# Interface mutations in a nanobody against a PqqD family protein

The starting design is a nanobody (VHH) that sets its CDR2 and CDR3 loops against the strands and helices of the HPr-rel-A system PqqD family protein from Pseudorhodoferax sp. Leaf274. All structures and changes in binding described here come from calculation, not experiment.

Target sequence: MWRVHPDARLRMRHWGDESVVYHGASGSTHRLALPVGEMLELLQSVQATPEQISERIDLDRGDVDQVLQEMLRLGIAERL

Starting design: QVQLVESGGGVVQTGDSLMLSCTVSGHLSRNNVAGWFRQTPRKQREFVAAIPGLFGHTIYGNSVKGRFTVSRDNAKNMVYLRMNSLKPEDTAVYFCAVGNSPIIVYVRPEEYDYWGQGTQVTVSS

Predicted starting complex, target first:
């Protein structure tokens, strides 16, 4: 199970094929592909397994796993 | 150890197309964001284009948007820059760079960890 870190304080804007995410805990702003922004929107609302994310966002499981590991490294998401 | 080697530079005419290649060797190449920068004498490196390892989300500098296309072939560890409608203002040394994220697109040179030695592109009037 994965979720957005409760202390992350994300703010996101989506346009075209990209998302811009402000990570309040770190002060960083990240430019991300739209599917990654959709993953973050989902994980702000619910806890989910990689399989559930893959099915809901229609992404390859391997890609989902790589995104989750990067979000963990950045302090944006956590594994439960 | 990551090494980057650019190729495909040369002298072309205004309006021509040219494709630059960057061979990325080492363990990190498949997942990491790749970028292209260019530099003329006495100026800082200018951002040209970047592509993350996942999803193909590309970002371009304003001066090249609509004319240049960045792409990658992760199976071959190659990154490409197709340059169309070249102008004399595009004359520069072009550098390939690789950062440390598969999903974040970086536009500043200091955000990239590995750099090639550059390839000269010269566009004649």
């Amino acid at each position: 199970m994965w979720r957005v870190h409760p202390d992350a304080r994300l703010r996101m804007r989506h346009w075209g094929d990209e998302s811009v995410v402000y990570h309040g805990a770190s002060g960083s702003t990240h430019r991300l592909a739209l599917p990654v922004g959709e993953m973050l929107e989902l994980l702000q609302s619910v806890q989910a397994t990689p399989e559930q994310i893959s099915e809901r966002i229609d992404l390859d499981r391997g890609d989902v796993d790589q995104v989750l590991q990067e979000m963990l490294r950045l302090g944006i998401a956590e594994r439960l | 150890q990551v090494q980057l080697v650019e190729s495909g530079g040369g002298v072309v005419q205004t309006g021509d197309s040219l494709m630059l290649s960057c061979t990325v060797s080492g363990h990190l190449s498949r997942n990491n964001v790749a970028g292209w920068f260019r530099q003329t004498p006495r100026k800082q490196r200018e951002f040209v284009a970047a592509i993350p390892g996942l999803f193909g989300h590309t970002i371009y500098g304003n001066s090249v948007k609509g004319r240049f296309t960045v792409s990658r072939d992760n199976a071959k560890n190659m990154v490409y820059l197709r340059m169309n409608s070249l102008k004399p203002e595009d004359t520069a040394v072009y550098f390939c760079a690789v950062g440390n994220s598969p999903i974040i697109v970086y536009v500043r040179p200091e955000e990239y960890d590995y750099w090639g030695q550059g390839t000269q592109v010269t566009v004649s009037s």

Numbering is sequential along each chain, with no antibody scheme, and residues belong to the binder unless marked as the target's.

In CDR3, Val105 forms a backbone hydrogen bond with target Arg31, a strand residue that Val107 also touches. Ile103 rests against target Leu32, Val36, Val67 and Glu70, and Ile104 against target His30 and Leu74. Target Glu70, on a helix, also touches Pro102 and hydrogen-bonds to Ser101.

In CDR2, Phe55 covers target Ala33, Val36, Leu59, Asp63 and Val67. His57 hydrogen-bonds to target Glu18 and meets target Asp17 and Ala33, while Ile59 leans on target Arg31. Leu54 touches target Gln66, which hydrogen-bonds to Asn31 of CDR1. This design is the first running best.

## Val33 to Ile and Ile104 to Asp

This pair is predicted to weaken binding greatly. Val33, in CDR1, has no steady target contact, while Asp104 puts a charge where isoleucine meets target His30 and Leu74. The design cannot be placed reliably on the target, so neither mutation's role is clear.

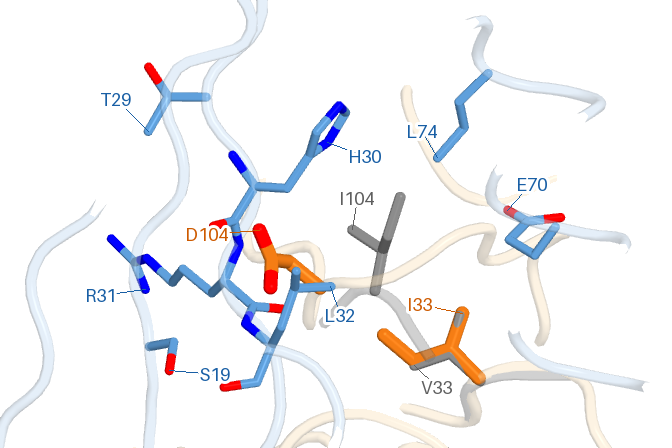
Ile104 to Asp and Val33 to Ile are overlaid on the earlier pose near target His30 and Leu74, with old side chains gray, new ones orange and target residues blue. Dashes in these pictures mark polar contacts in a single prediction; some don't hold up in repeat predictions, and the text doesn't count them.

## Gly56 to Arg, Ile104 to Ser and Val105 to Ile

The calculation strongly disfavors this design, and its binding mode is uncertain. Serine offers less surface than isoleucine to target His30 and Leu74. That possible cost cannot be separated from enlarging Val105 or replacing Gly56, a CDR2 residue without steady target contact.

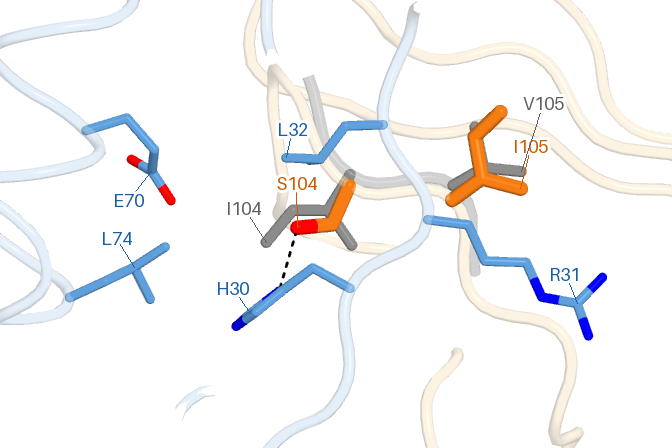
Ile104 to Ser and Val105 to Ile appear with target His30, Arg31 and Leu74.

## Pro52 to Asp, Asn100 to Asp and Ile104 to Thr

Predicted binding falls sharply, and no dependable pose emerges. Pro52 in CDR2 has no steady partner on the target, and Asn100 in CDR3 only grazes target Arg73. The added charges may disturb the loops, or threonine may fit poorly beside target His30.

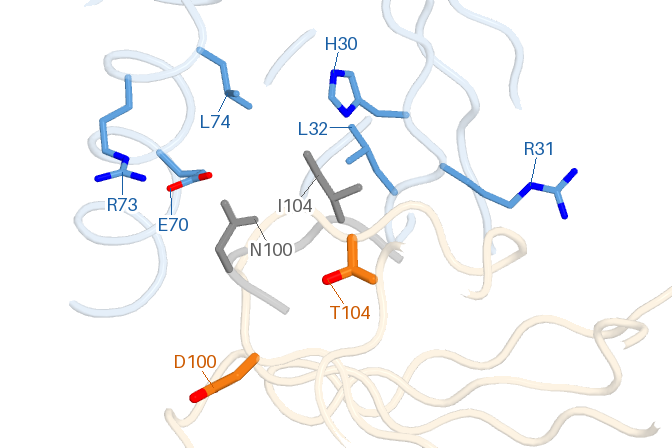
Ile104 to Thr and Asn100 to Asp are shown near target His30, Arg73 and Leu74.

## Phe55 to Val and Ile59 to Thr

These mutations are heavily disfavored by the calculation. They remove the ring covering the largely nonpolar patch around target Val36 and shrink the side chain beside target Arg31. The new contacts are unresolved, so the cause remains open.

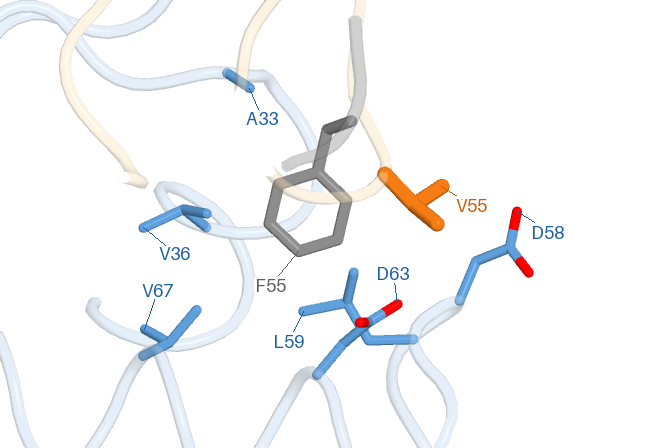
Phe55 to Val is shown with target Ala33, Val36, Leu59 and Val67.

## Pro52 to Thr, Phe55 to Val and Val105 to Ile

This design is predicted to strengthen binding greatly and becomes the running best, carrying all three mutations forward. Ile105 keeps the backbone bond to target Arg31 and adds packing against target Glu18, Arg31 and Leu32. Val55 retains only target Leu59, and Thr52 makes no steady contact. Elsewhere, Leu54 gains target Val67 and Ile103 loses target Val36.

Isoleucine's extra carbon plausibly fills space along the target strand, although no design isolates it. Both Val55 and Ile105 also occur in earlier, disfavored designs, so the accompanying mutations matter.

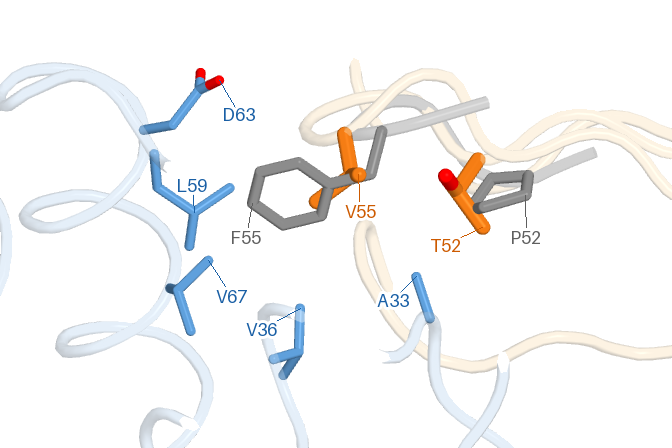
Phe55 to Val and Pro52 to Thr appear with target Val36, Leu59 and Val67.

## Leu54 to Lys, Ile59 to Tyr and Ile105 to Gln

Much weaker binding is predicted, with no reliable placement. Lysine brings charge to the contact with target Gln66 and Val67, and glutamine brings polarity beside target Leu32, both potentially costly to bury. Tyrosine adds bulk where Ile59 now only brushes target Glu18 and Arg31.

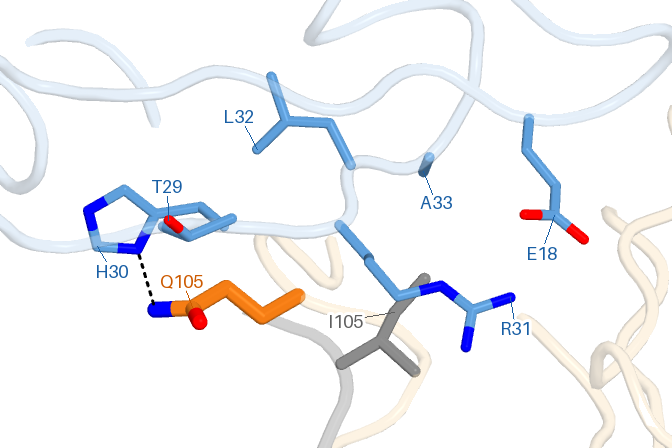
Ile105 to Gln is drawn beside target Glu18, Arg31 and Leu32.

## Val55 to Ala and Ser101 to Asn

The calculation disfavors this pair by a wide margin and leaves its pose unsettled. Alanine may be too short to reach target Leu59, and the longer asparagine may not fit where serine bonds to target Glu70.

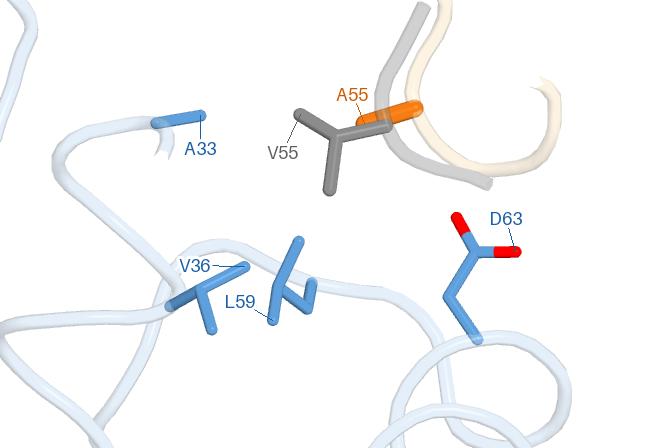
Val55 to Ala is overlaid on the earlier pose near target Val36 and Leu59.

## Leu54 to Ile, Ser101 to Ile and Ile104 to Leu

A large loss of binding is predicted, and the new contacts are uncertain. Ile101 cannot form serine's hydrogen bond to target Glu70. The other mutations preserve hydrophobicity but alter branching beside target Val67 and His30, so shape may also contribute.

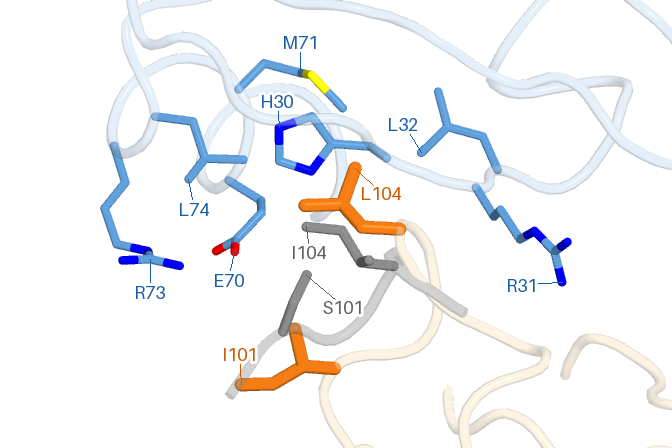
Ile104 to Leu and Ser101 to Ile appear with target His30, Glu70 and Leu74.

## His57 to Glu, Pro102 to Trp and Ile103 to Leu

This combination is strongly disfavored by the calculation, which finds no trustworthy pose. Glu57 would face the acidic target Asp17 and Glu18, inviting repulsion. Replacing the rigid proline and rebranching residue 103 could also reshape CDR3 against target Glu70.

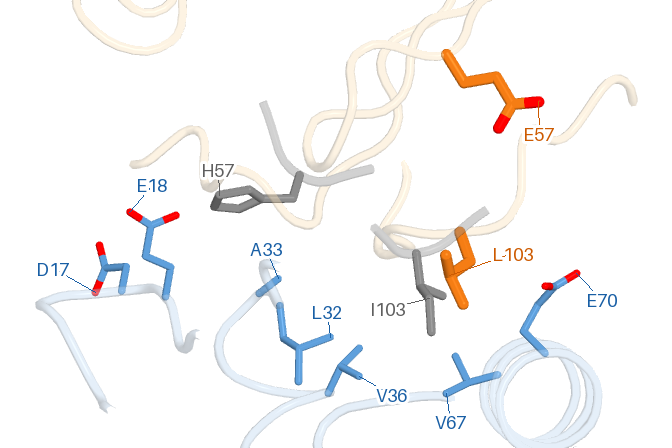
Ile103 to Leu and His57 to Glu are shown with target Asp17, Glu18, Leu32 and Glu70.

## His57 to Tyr, Pro102 to Asn and Ile103 to Phe

Binding is predicted to weaken substantially, with the orientation left in doubt. Tyrosine may miss histidine's hydrogen bond to target Glu18, phenylalanine may crowd target Leu32 and Val67, and asparagine removes proline's backbone restraint.

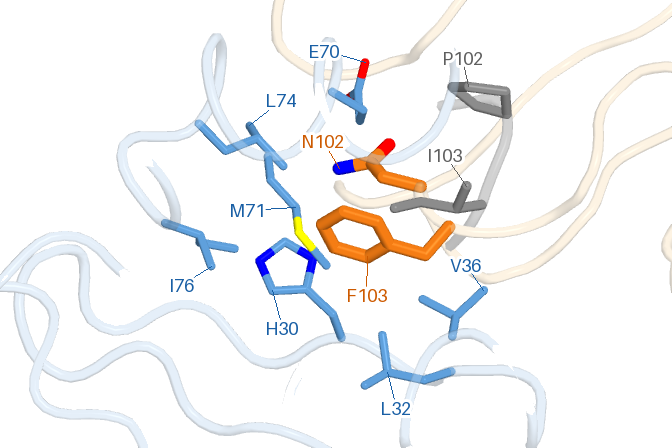
Ile103 to Phe and Pro102 to Asn appear near target Leu32, Glu70 and Met71.

## Asn31 to Ile and Ile103 to Glu

The calculation puts this design far below the running best and cannot position it confidently. Ile31 lacks the amide that bonds to target Gln66. Glu103 would place a negative charge among target Leu32, Val67 and Glu70, probably an unfavorable setting.

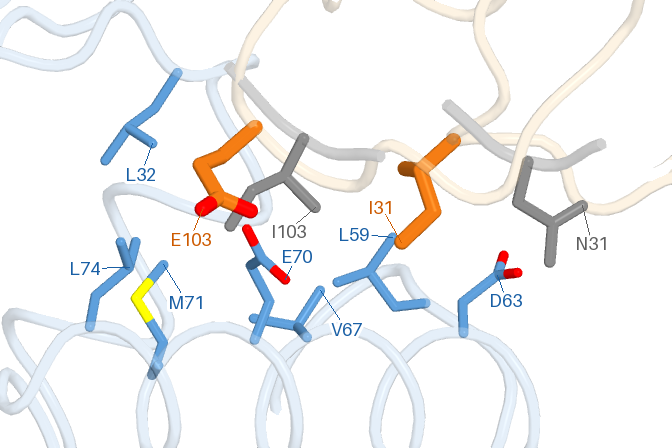
Ile103 to Glu and Asn31 to Ile are drawn with target Leu32, Val67 and Glu70.

## Val55 to Ile, Ile59 to Leu and Ile105 to Leu

These conservative mutations are predicted to weaken binding greatly. Ile55 adds target Ala33 and Leu59 settles against target Arg31, but Leu105, though keeping its backbone bond, loses target Glu18 and Leu32. His57 also loses its hydrogen bond to target Glu18, and Leu54 trades target Val67 for target Asp63. The losses apparently outweigh the gains.

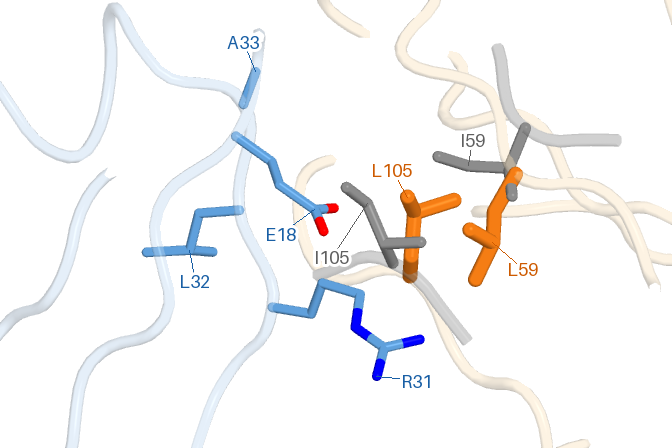
Ile105 to Leu and Ile59 to Leu are shown beside target Glu18, Arg31 and Leu32.

## Pro102 to Arg and Ile105 to Phe

The pair is sharply disfavored by the calculation, and its contacts are undefined. Arginine could in principle pair with target Glu70, but it sacrifices proline's rigidity. Phenylalanine may be too bulky for isoleucine's place along target Arg31 and Leu32.

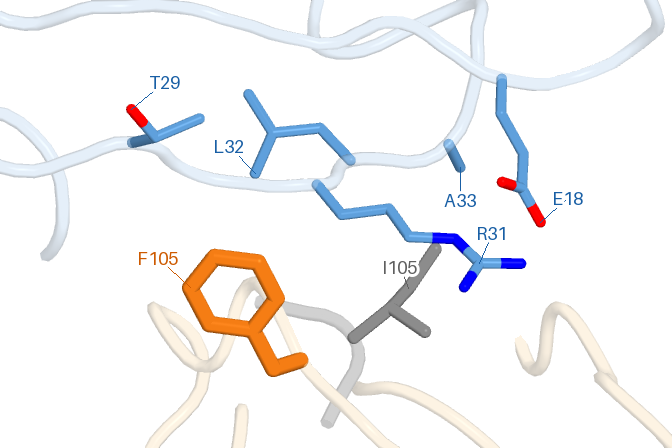
Ile105 to Phe is overlaid on the earlier pose beside target Glu18, Arg31 and Leu32.

## Gly56 to Arg and Ile59 to Thr

The calculation favors this pair, and both mutations enter the running best. Thr59 hydrogen-bonds to target Glu18, which isoleucine only brushes. Arg56 has no steady contact, and Ile104 loses target Leu74. A hydroxyl suits a carboxylate partner, making the new bond a plausible source of the gain, though Arg56 may contribute indirectly.

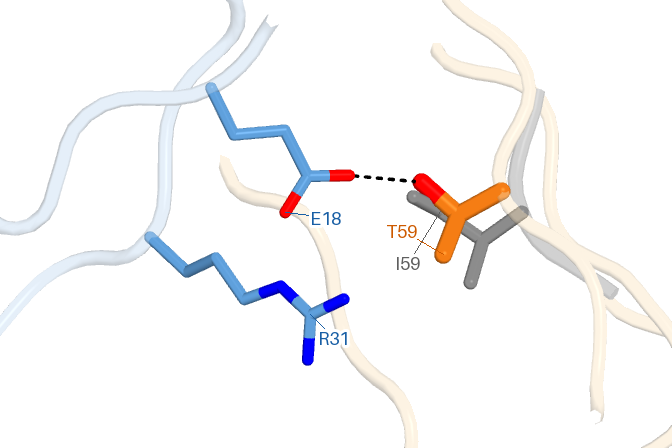
Ile59 to Thr is shown with target Glu18 and Arg31.

## Arg30 to Ile and Ser101 to Thr

Predicted binding is much weaker. Residue 30, in CDR1, has no steady target contact before or after, and Thr101 preserves the hydrogen bond to target Glu70. The contacts do not explain this result.

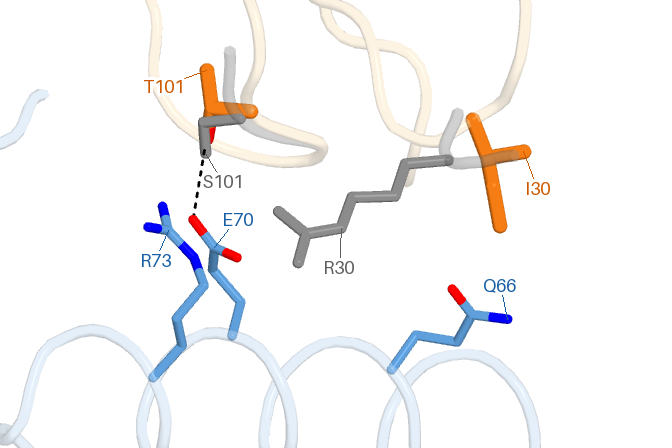
Ser101 to Thr and Arg30 to Ile appear with target Gln66, Glu70 and Arg73.

## Leu54 to Tyr and Ile105 to Trp

This design is heavily disfavored by the calculation and has no well-defined pose. Large rings replace aliphatic side chains against target Gln66 and Val67 and along the target Arg31 strand. Crowding is plausible, as with Phe105.

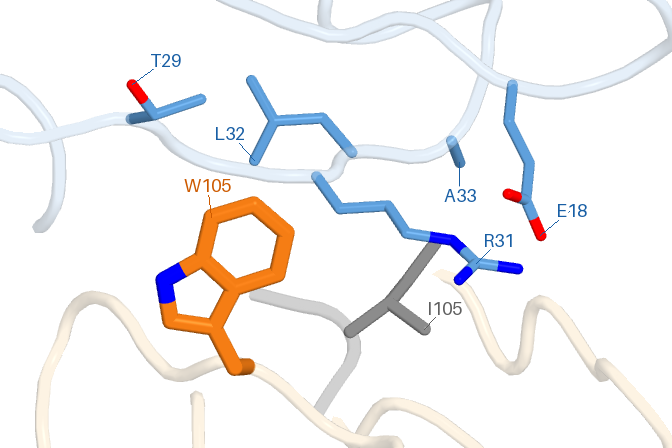
Ile105 to Trp is overlaid on the earlier pose near target Glu18, Arg31 and Leu32.

## Arg30 to Asp, Val55 to Phe and Ile105 to Val

A steep drop in binding is predicted. Phe55 recovers its broad patch and adds target Pro35, Ile103 regains target Val36, Ile104 regains target Leu74, and Asp30 grazes target Gln66. However, Val105 keeps only its backbone bond, and Leu54 loses target Val67. Where the binder packs seems to matter more than how widely.

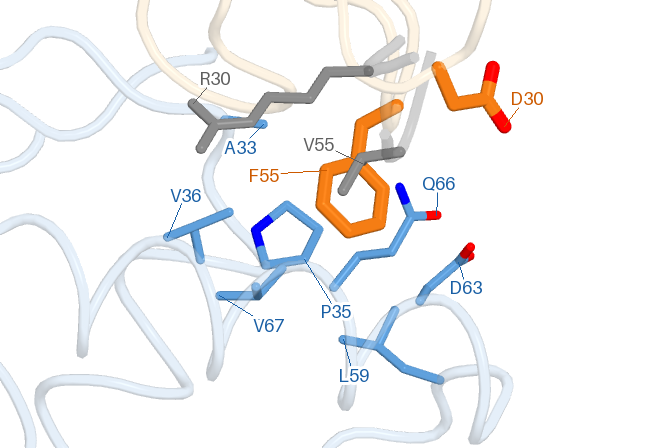
Val55 to Phe and Arg30 to Asp are drawn with target Val36, Leu59 and Gln66.

## Arg30 to Thr, Ser101 to Thr and Ile103 to Gln

The calculation strongly disfavors this design, which adopts a different pose. Whereas Ile103 lies against target Leu32, Val67, Glu70 and Met71, Gln103 only skims target Gln66. Neither threonine makes steady contact, so the bond from residue 101 to target Glu70 disappears. Losing a hydrophobic anchor may drive the shift.

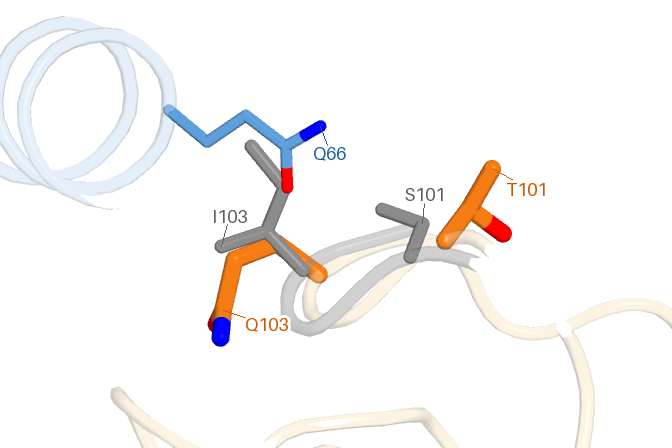
Ile103 to Gln and Ser101 to Thr appear with target Gln66, with the old binder overlaid on the new pose.

## Arg30 to Asp, Val33 to Ile and Ile104 to Asp

These mutations are predicted to strengthen binding, and all three are kept. Asp104 stays against target His30 and adds a hydrogen bond to it, a natural pairing of carboxylate and imidazole. Asp30 grazes target Gln66, Ile33 has no steady contact, and Ser101 loses its bond to target Glu70.

The same mutations at 33 and 104 are strongly disfavored in the starting design. A charge may be easier to accommodate now that residue 104 no longer meets target Leu74, but Asp30 or the other accumulated mutations could also account for the difference.

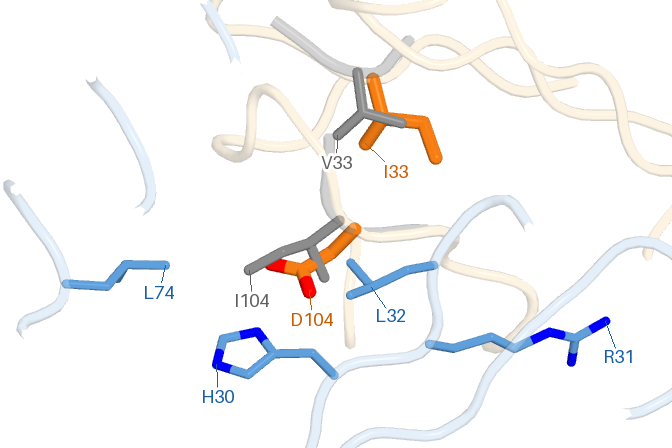
Ile104 to Asp and Val33 to Ile are shown with target His30, Arg31 and Leu74.

## The final design and what the target favors

This last design is the best overall and is predicted to bind far more strongly than the start. It carries Asp30, Ile33, Thr52, Val55, Arg56, Thr59, Asp104 and Ile105.

Final design: QVQLVESGGGVVQTGDSLMLSCTVSGHLSDNNIAGWFRQTPRKQREFVAAITGLVRHTTYGNSVKGRFTVSRDNAKNMVYLRMNSLKPEDTAVYFCAVGNSPIDIYVRPEEYDYWGQGTQVTVSS

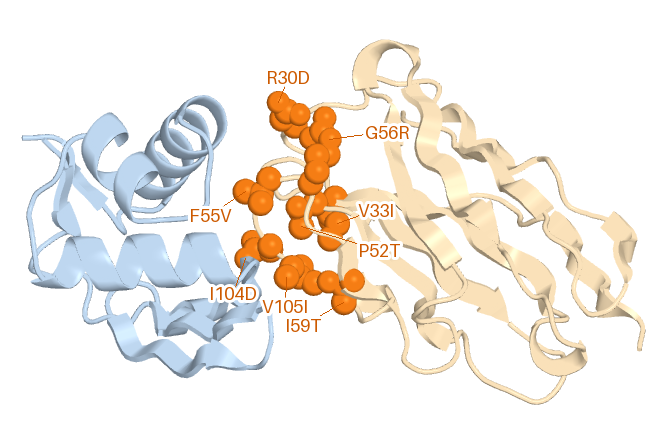
The final complex has the target in pale blue, the binder in pale orange and side chains that differ from the start as orange spheres.

The predictions favor aliphatic side chains of the right shape at the core of the interface. Ile105 combines a backbone bond to target Arg31 with packing along that strand, and Ile103 bridges target Leu32 and the helical target Glu70 and Met71. Pro102 also rests on target Glu70, Leu54 on target Gln66 and Val67, and the compact Val55 on target Leu59.

Around this core, they favor hydrogen-bonding partners: His57 and Thr59 for target Glu18, and Asp104 for target His30. Designs with polar or aromatic residues at 54, 103 or 105 are disfavored, as are those with leucine at 103 or 105 or an acid at 57. Because every design combines mutations, these preferences are inferences. Val55, Thr59, Asp104 and Ile105 each appear in both favored and disfavored designs, so the predictions support them in combination with their neighbors.